# Mutating a minibinder against the phage XkdN-like protein

The target was the phage XkdN-like protein.

Target sequence: MDNKKEMVTIEDILRRKEYFAKKSEETKQLYIPSLDGNIEISKPDRMLCLDAIEMEDAVEGDKYFVYEIVKSPNLKSEKLHAEFGCKDNPLDIVDVLKDNPLDIVDVLFEAGEITDIVKIATKFAGFGVVEEIEDLKN

Starting binder sequence: SIEELKEEVKRKAAAHFNGEEPNSPPPKSGRIAYLLFTMASVVGDLEAAEAAGDEEATARLEALLRSLYVKLEAEIVAQQ

Predicted complex (target, then binder):
């Protein structure tokens, strides 16, 4: 690509159709200290963010965000929920916890890790990388 | 004004993602991050609607941006 900054055309976009499809599927690995291992996350989109924002409880919104963005391990695994979704508490409201699949996020991650994952994922989606063109002001 | 709101969103986003201390206590929630991401996305769409002269989309996106900003301010207060 030339150093010249040119206007992106529809033809440029169509020529790179496979690149744009792969870009939306791009993932990133994160080291999680409490797990002593890596997870894989995808890029959040606006709909996921709006759904999380509409949840009244901000902590539940964060759990929903992480639940949807983590692609490996599969947090939606029935085996995982069967093994870790039930708490061993005699006064346990296990059916409530099983009815709220987002609680698996609290089982697996520390609160600080949850907020860190959210911030990294939003940055991974390209937040803050678009620059205003100063040459147009001259 | 809506132009002032757009600039405020860009400024808050930059401060949030680029200005934080590594040793600061973690916030209670990551909601501010995805609020700012969403608002920045809406600003982009709003500017496109304005350029296209699409008055209906412009009005809808302005209303959305203002409602998100109210939520952002509330969340900033909640996390202090």
């Amino acid at each position: 690509m030339d150093n010249k900054k040119e206007m992106v055309t529809i033809e440029d976009i169509l020529r790179r159709k496979e690149y744009f499809a792969k870009k939306s599927e791009e993932t990133k690995q994160l080291y999680i200290p409490s797990l002593d291992g890596n997870i894989e996350i995808s890029k959040p989109d606006r709909m996921l963010c709006l759904d999380a924002i509409e949840m009244e409880d901000a902590v539940e919104g964060d759990k929903y965000f992480v639940y949807e963005i983590v692609k490996s391990p599969n947090l939606k695994s029935e085996k995982l929920h069967a093994e870790f979704g039930c708490k061993d508490n005699p006064l346990d409201i296990v059916d409530v916890l099983k009815d709220n699949p987002l609680d698996i996020v609290d089982v697996l991650f520390e609160a600080g890790e949850i907020t860190d994952i959210v911030k990294i994922a939003t940055k991974f989606a390209g937040f803050g990388v678009v620059e205003e063109i100063e040459d147009l002001k001259n | 004004s809506i132009e002032e709101l757009k600039e405020e969103v860009k400024r808050k986003a930059a401060a949030h993602f680029n200005g934080e201390e590594p040793n600061s206590p973690p916030p209670k929630s990551g909601r501010i991050a995805y609020l700012l991401f969403t608002m920045a996305s809406v600003v982009g769409d709003l500017e496109a609607a304005e350029a296209a002269g699409d008055e209906e989309a412009t009005a809808r996106l302005e209303a959305l941006l203002r409602s998100l900003y109210v939520k952002l301010e509330a969340e900033i207060v909640a996390q202090q």

Every structure and effect described here was predicted, and none rests on a binding measurement.

## A33S

The first step, A33S in the binder's second helix, was computed to be favorable. Like alanine, serine only grazed target V118, K119 and T122. Elsewhere, binder H16 settled against target K119 and binder F17 against target K123, while binder S29 lost its hydrogen bond to target D62. The benefit may therefore have come from neighboring residues shifting. A33S was carried forward.

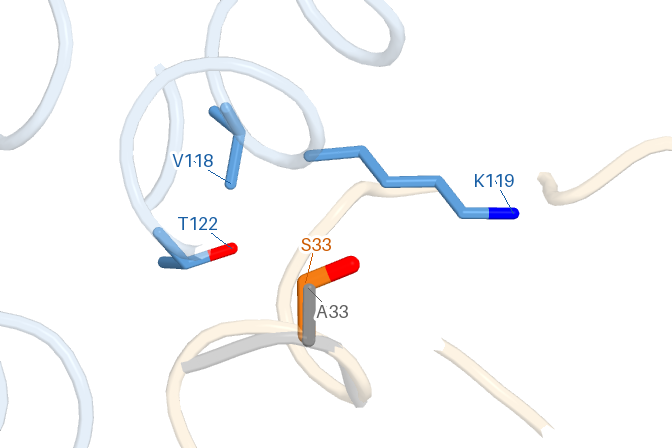
A33S beside target V118, K119 and T122, with the old side chain gray, the new one orange and target residues blue. Here and below, any dashes link polar atoms that lie close in one sampled model; the discussion ignores those that don't recur across predictions.

## S41D

With S41D, also in the second helix, the modelled interface improved. Serine's side chain had hydrogen-bonded to target R46. Aspartate formed a salt bridge there and preserved the backbone hydrogen bond. A negative charge probably complemented the arginine better than a neutral hydroxyl, and the mutation joined the running best.

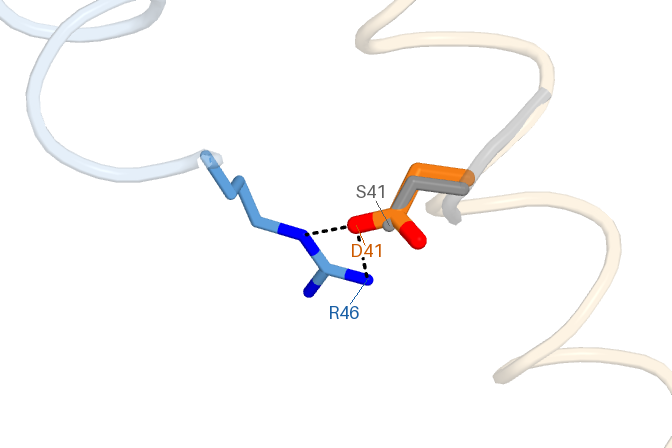
S41D with target R46.

## E75D

E75D, in the third helix, underperformed in silico. Glutamate had brushed target A58, whereas the shorter aspartate made no lasting contact. Binder F37 also left target G126, although binder S29 regained its hydrogen bond to target D62. These small changes did not clearly explain the result, and E75 stayed.

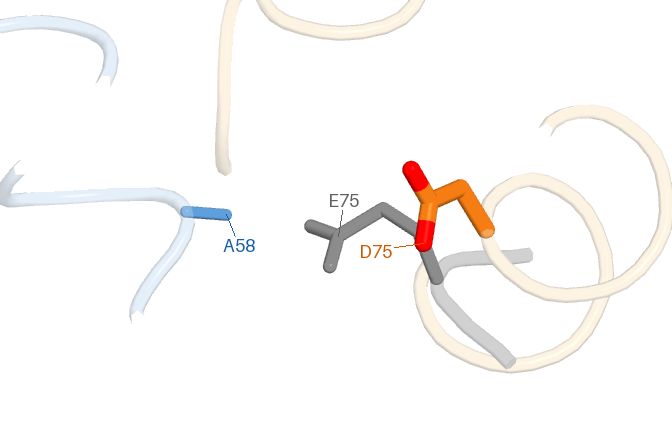
E75D with target A58.

## S29V

The predicted effect of S29V, in the loop before the second helix, was strongly negative. Serine had rested against target A58; valine lay against target T115 instead. Binder R31 lost its hydrogen bond to the backbone of target A52, and binder F37 lost target G126. A branched, nonpolar side chain may have displaced this loop, so close to the target's acidic D62. Serine was retained.

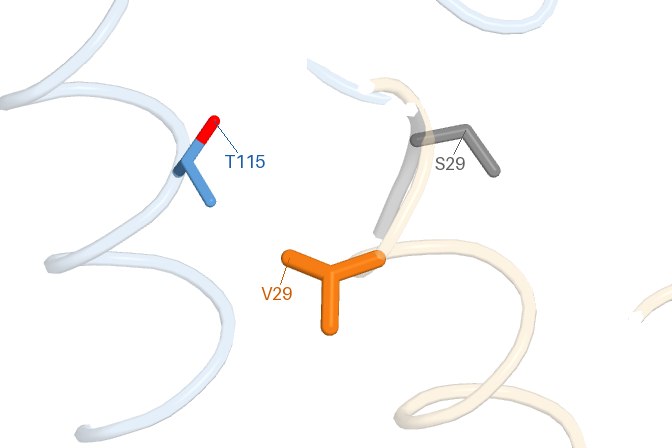
S29V with target T115, the old binder overlaid on the new pose.

## T38S

At the next step, T38S in the second helix, the modelled interface deteriorated sharply. Threonine had packed against target L50, but serine, one methyl group smaller, only skimmed target C49, L50 and I53. Binder L68 picked up L50, while binder H16 lost its backbone hydrogen bond to target K119 and binder F37 lost target G126. The methyl probably helped fill this hydrophobic patch, and T38 remained.

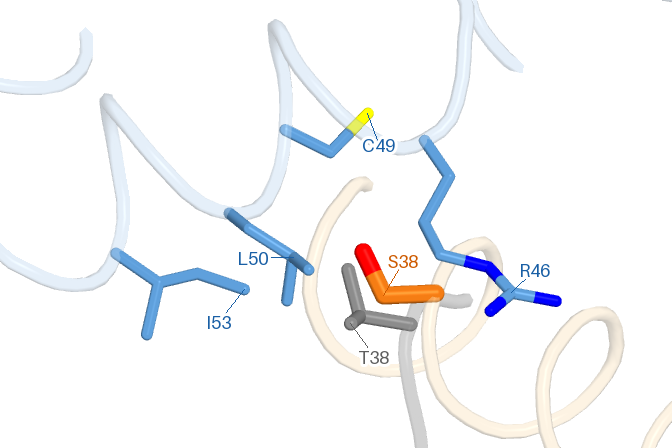
T38S among target R46, C49, L50 and I53.

## F17M

F17M, in the first helix, was computed to be unfavorable. Phenylalanine had covered target T122, K123 and F127, with a backbone hydrogen bond to K123. Methionine held only the packing against K123 and F127, and binder H16 stopped packing against target K119. A flexible chain seemed a poor substitute for the broad ring, so the mutation was dropped.

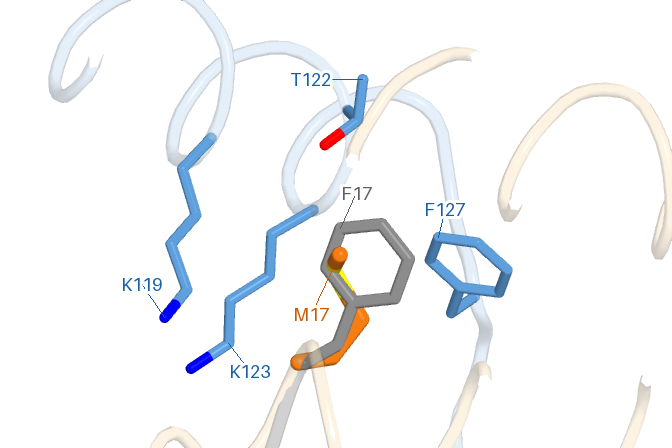
F17M with target K119, T122, K123 and F127.

## L35K

L35K, in the second helix, underperformed by a wide margin in silico. Leucine had sat against target I53. With lysine, the binder could not be placed reliably, leaving no new contacts to interpret. Putting a charge against a hydrophobic surface was a plausible cause. Leucine stayed.

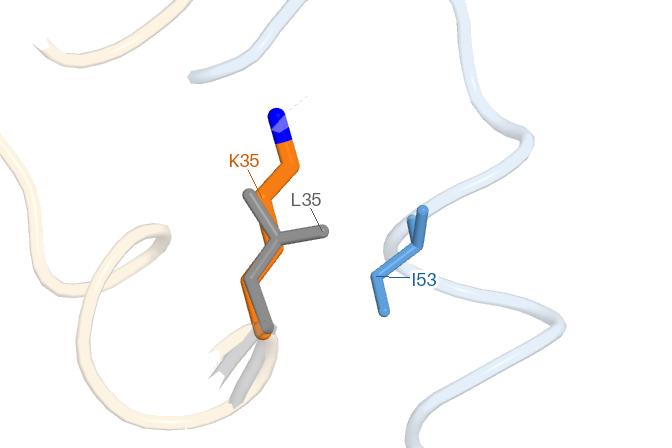
L35K with target I53.

## P27V

The loop mutation P27V had little predicted effect. Both proline and valine leaned on target T115. Binder S29 and Y34 gained hydrogen bonds to target D62, and binder N18 reached target G128, without any net benefit. Binder F37 again lost target G126, suggesting that this loss alone had not caused the earlier setbacks. The running best kept proline.

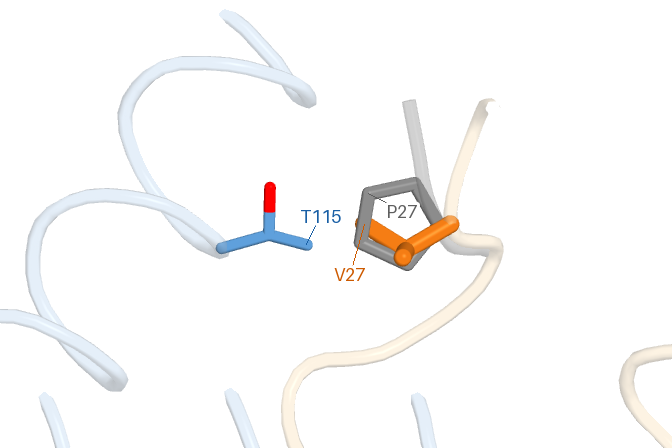
P27V with target T115.

## Y34L

For Y34L, in the second helix, the predicted effect was positive. Tyrosine had packed against target C49, A52, I53, F65 and V118 and hydrogen-bonded to target D62. Leucine gave up A52 and D62 but held the rest, and binder R31 gained a hydrogen bond to the backbone of target I53. A smaller, wholly nonpolar side chain may have fitted this hydrophobic pocket more comfortably. Y34L entered the running best.

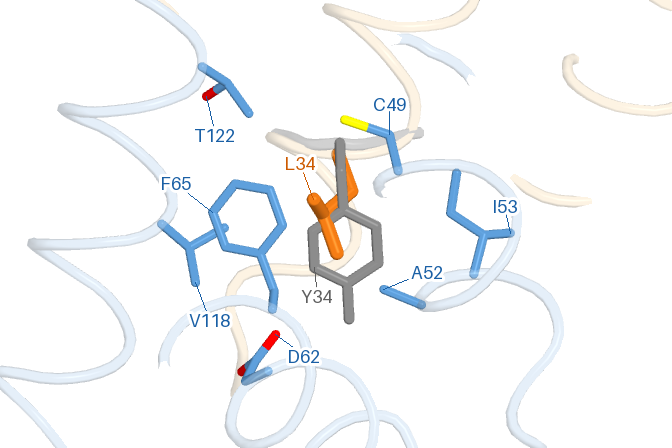
Y34L among target C49, A52, I53, D62, F65, V118 and T122.

## S29N

S29N, in the loop, left the modelled interface about as good as before. Asparagine rested against target A58, as serine had, and binder P27 gained contact with target T115. Set beside the valine result, this suggested that the position preferred a small polar residue. The mutation was not adopted.

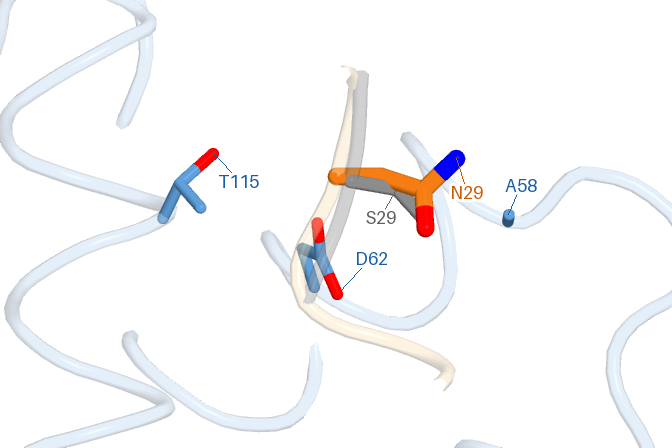
S29N with target A58, D62 and T115.

## D41G

The modelled interface deteriorated with D41G, in the second helix. The backbone hydrogen bond to target R46 survived, but the salt bridge vanished, and binder V42 no longer packed against that arginine. Glycine may also have loosened the helix. Since aspartate had now outperformed both serine and glycine in silico, its charge probably mattered, and it was kept.

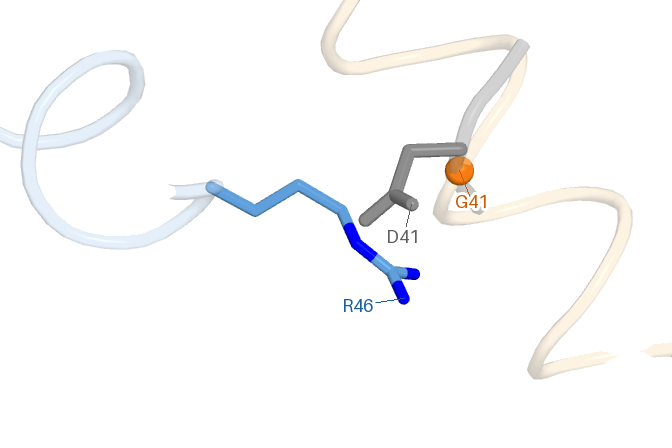
D41G with target R46.

## A78R

A78R, late in the third helix, was computed to be roughly neutral. Alanine had no persistent contact with the target, and the much longer arginine merely brushed target A58. That extra reach apparently added little, and alanine remained.

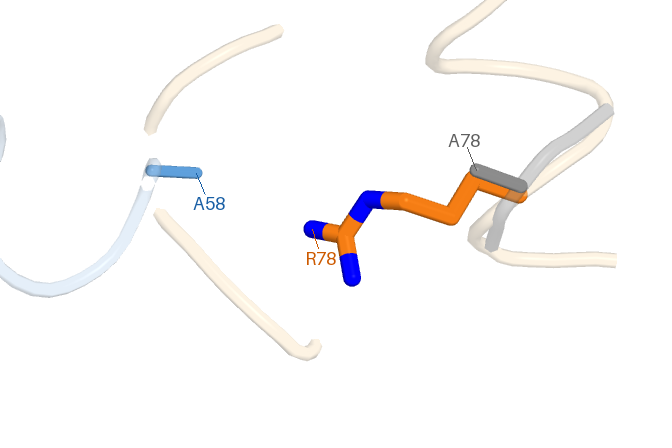
A78R with target A58.

## R60E

Reversing a charge in the third helix with R60E made no appreciable difference in silico. Neither arginine nor glutamate engaged the target steadily, which probably explained the tolerance. The running best was unchanged.

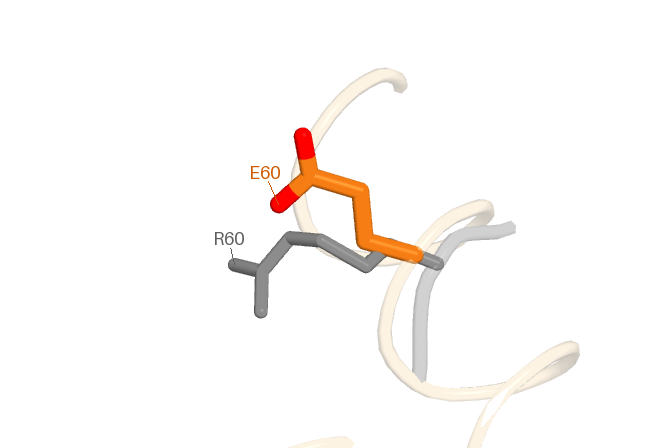
R60E, with no target residue near enough to be drawn.

## N18D

The predicted effect of N18D, in the first helix, was negligible. Asparagine had lightly touched target K123 and F127; aspartate touched only K123. No salt bridge appeared, so simply placing an acid near a lysine seemed insufficient. N18 stayed.

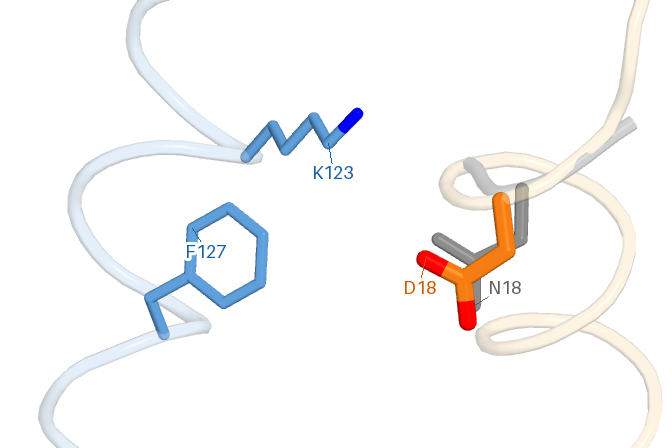
N18D with target K123 and F127.

## K71Q

With K71Q, in the third helix, the modelled interface held level. Lysine had grazed target I53 and E54, and glutamine grazed I53 alone. The positive charge had apparently contributed little despite the nearby glutamate. This mutation was left out too.

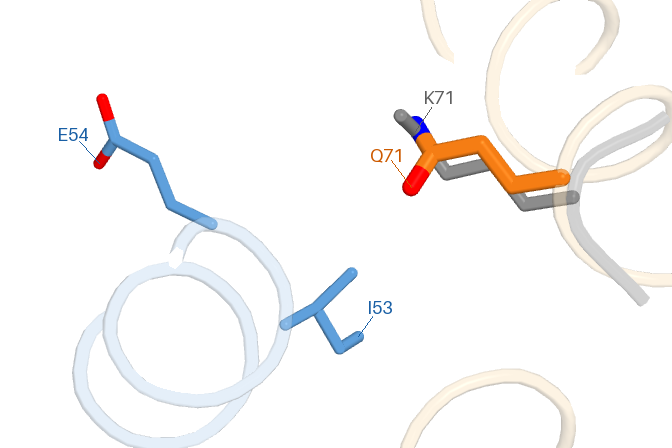
K71Q with target I53 and E54.

## F17I

F17I, in the first helix, was computed to be unfavorable. Isoleucine still packed against target K123 and F127, but lost phenylalanine's contacts with target K119 and T122 and the backbone hydrogen bond to K123. Binder H16 and S33 stopped packing against K119, and binder F37 traded target G126 for F127. As with methionine, hydrophobicity without the ring seemed inadequate. F17 was retained.

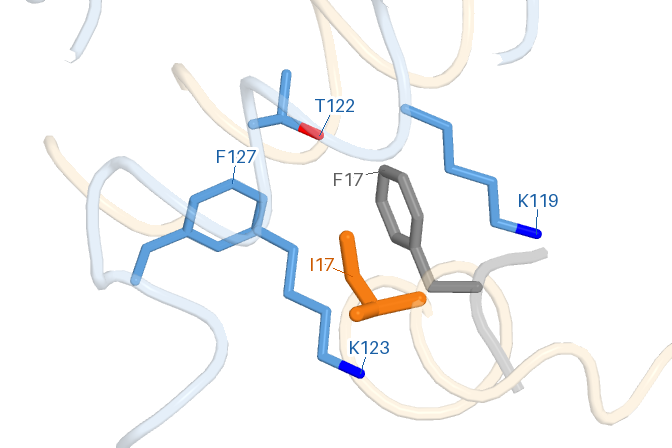
F17I with target K119, T122, K123 and F127.

## The final design

The best design overall was A33S+Y34L+S41D. It far outperformed the starting binder in silico, and its interface was predicted with confidence.

Final binder sequence: SIEELKEEVKRKAAAHFNGEEPNSPPPKSGRISLLLFTMADVVGDLEAAEAAGDEEATARLEALLRSLYVKLEAEIVAQQ

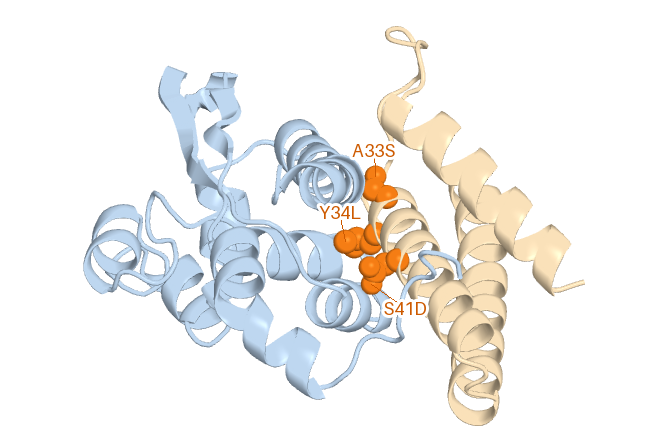
The whole final complex, with the target pale blue, the binder pale orange and the side chains of A33S+Y34L+S41D as orange spheres.

## What this target wants from a binder

The predictions favored a second helix that laid nonpolar groups across the target's hydrophobic face. Binder L34 sat against target C49, I53, F65 and V118, binder L35 against target I53, and the methyl-bearing binder T38 against target L50. Binder F37, never varied, covered target C49, T122, A125 and G126.

At one end of this face, the models preferred an acid at binder position 41, which joined binder D45 in salt-bridging target R46. At the other, they favored a small polar residue at binder position 29, beside G30 and R31, which hydrogen-bonded to target D62 and the target backbone, respectively. Along the flank, they preferred an aromatic ring at binder position 17, spanning target K119, T122, K123 and F127, with binder H16 and S33 against K119.

The changes to avoid, by these predictions, were a charge at binder position 35, valine at 29, and loss of the methyl at 38, the ring at 17 or the acid at 41. Shortening E75 was also disfavored, for unclear reasons. The mutations tried at binder positions 18, 27, 60, 71 and 78 offered no clear predicted gain.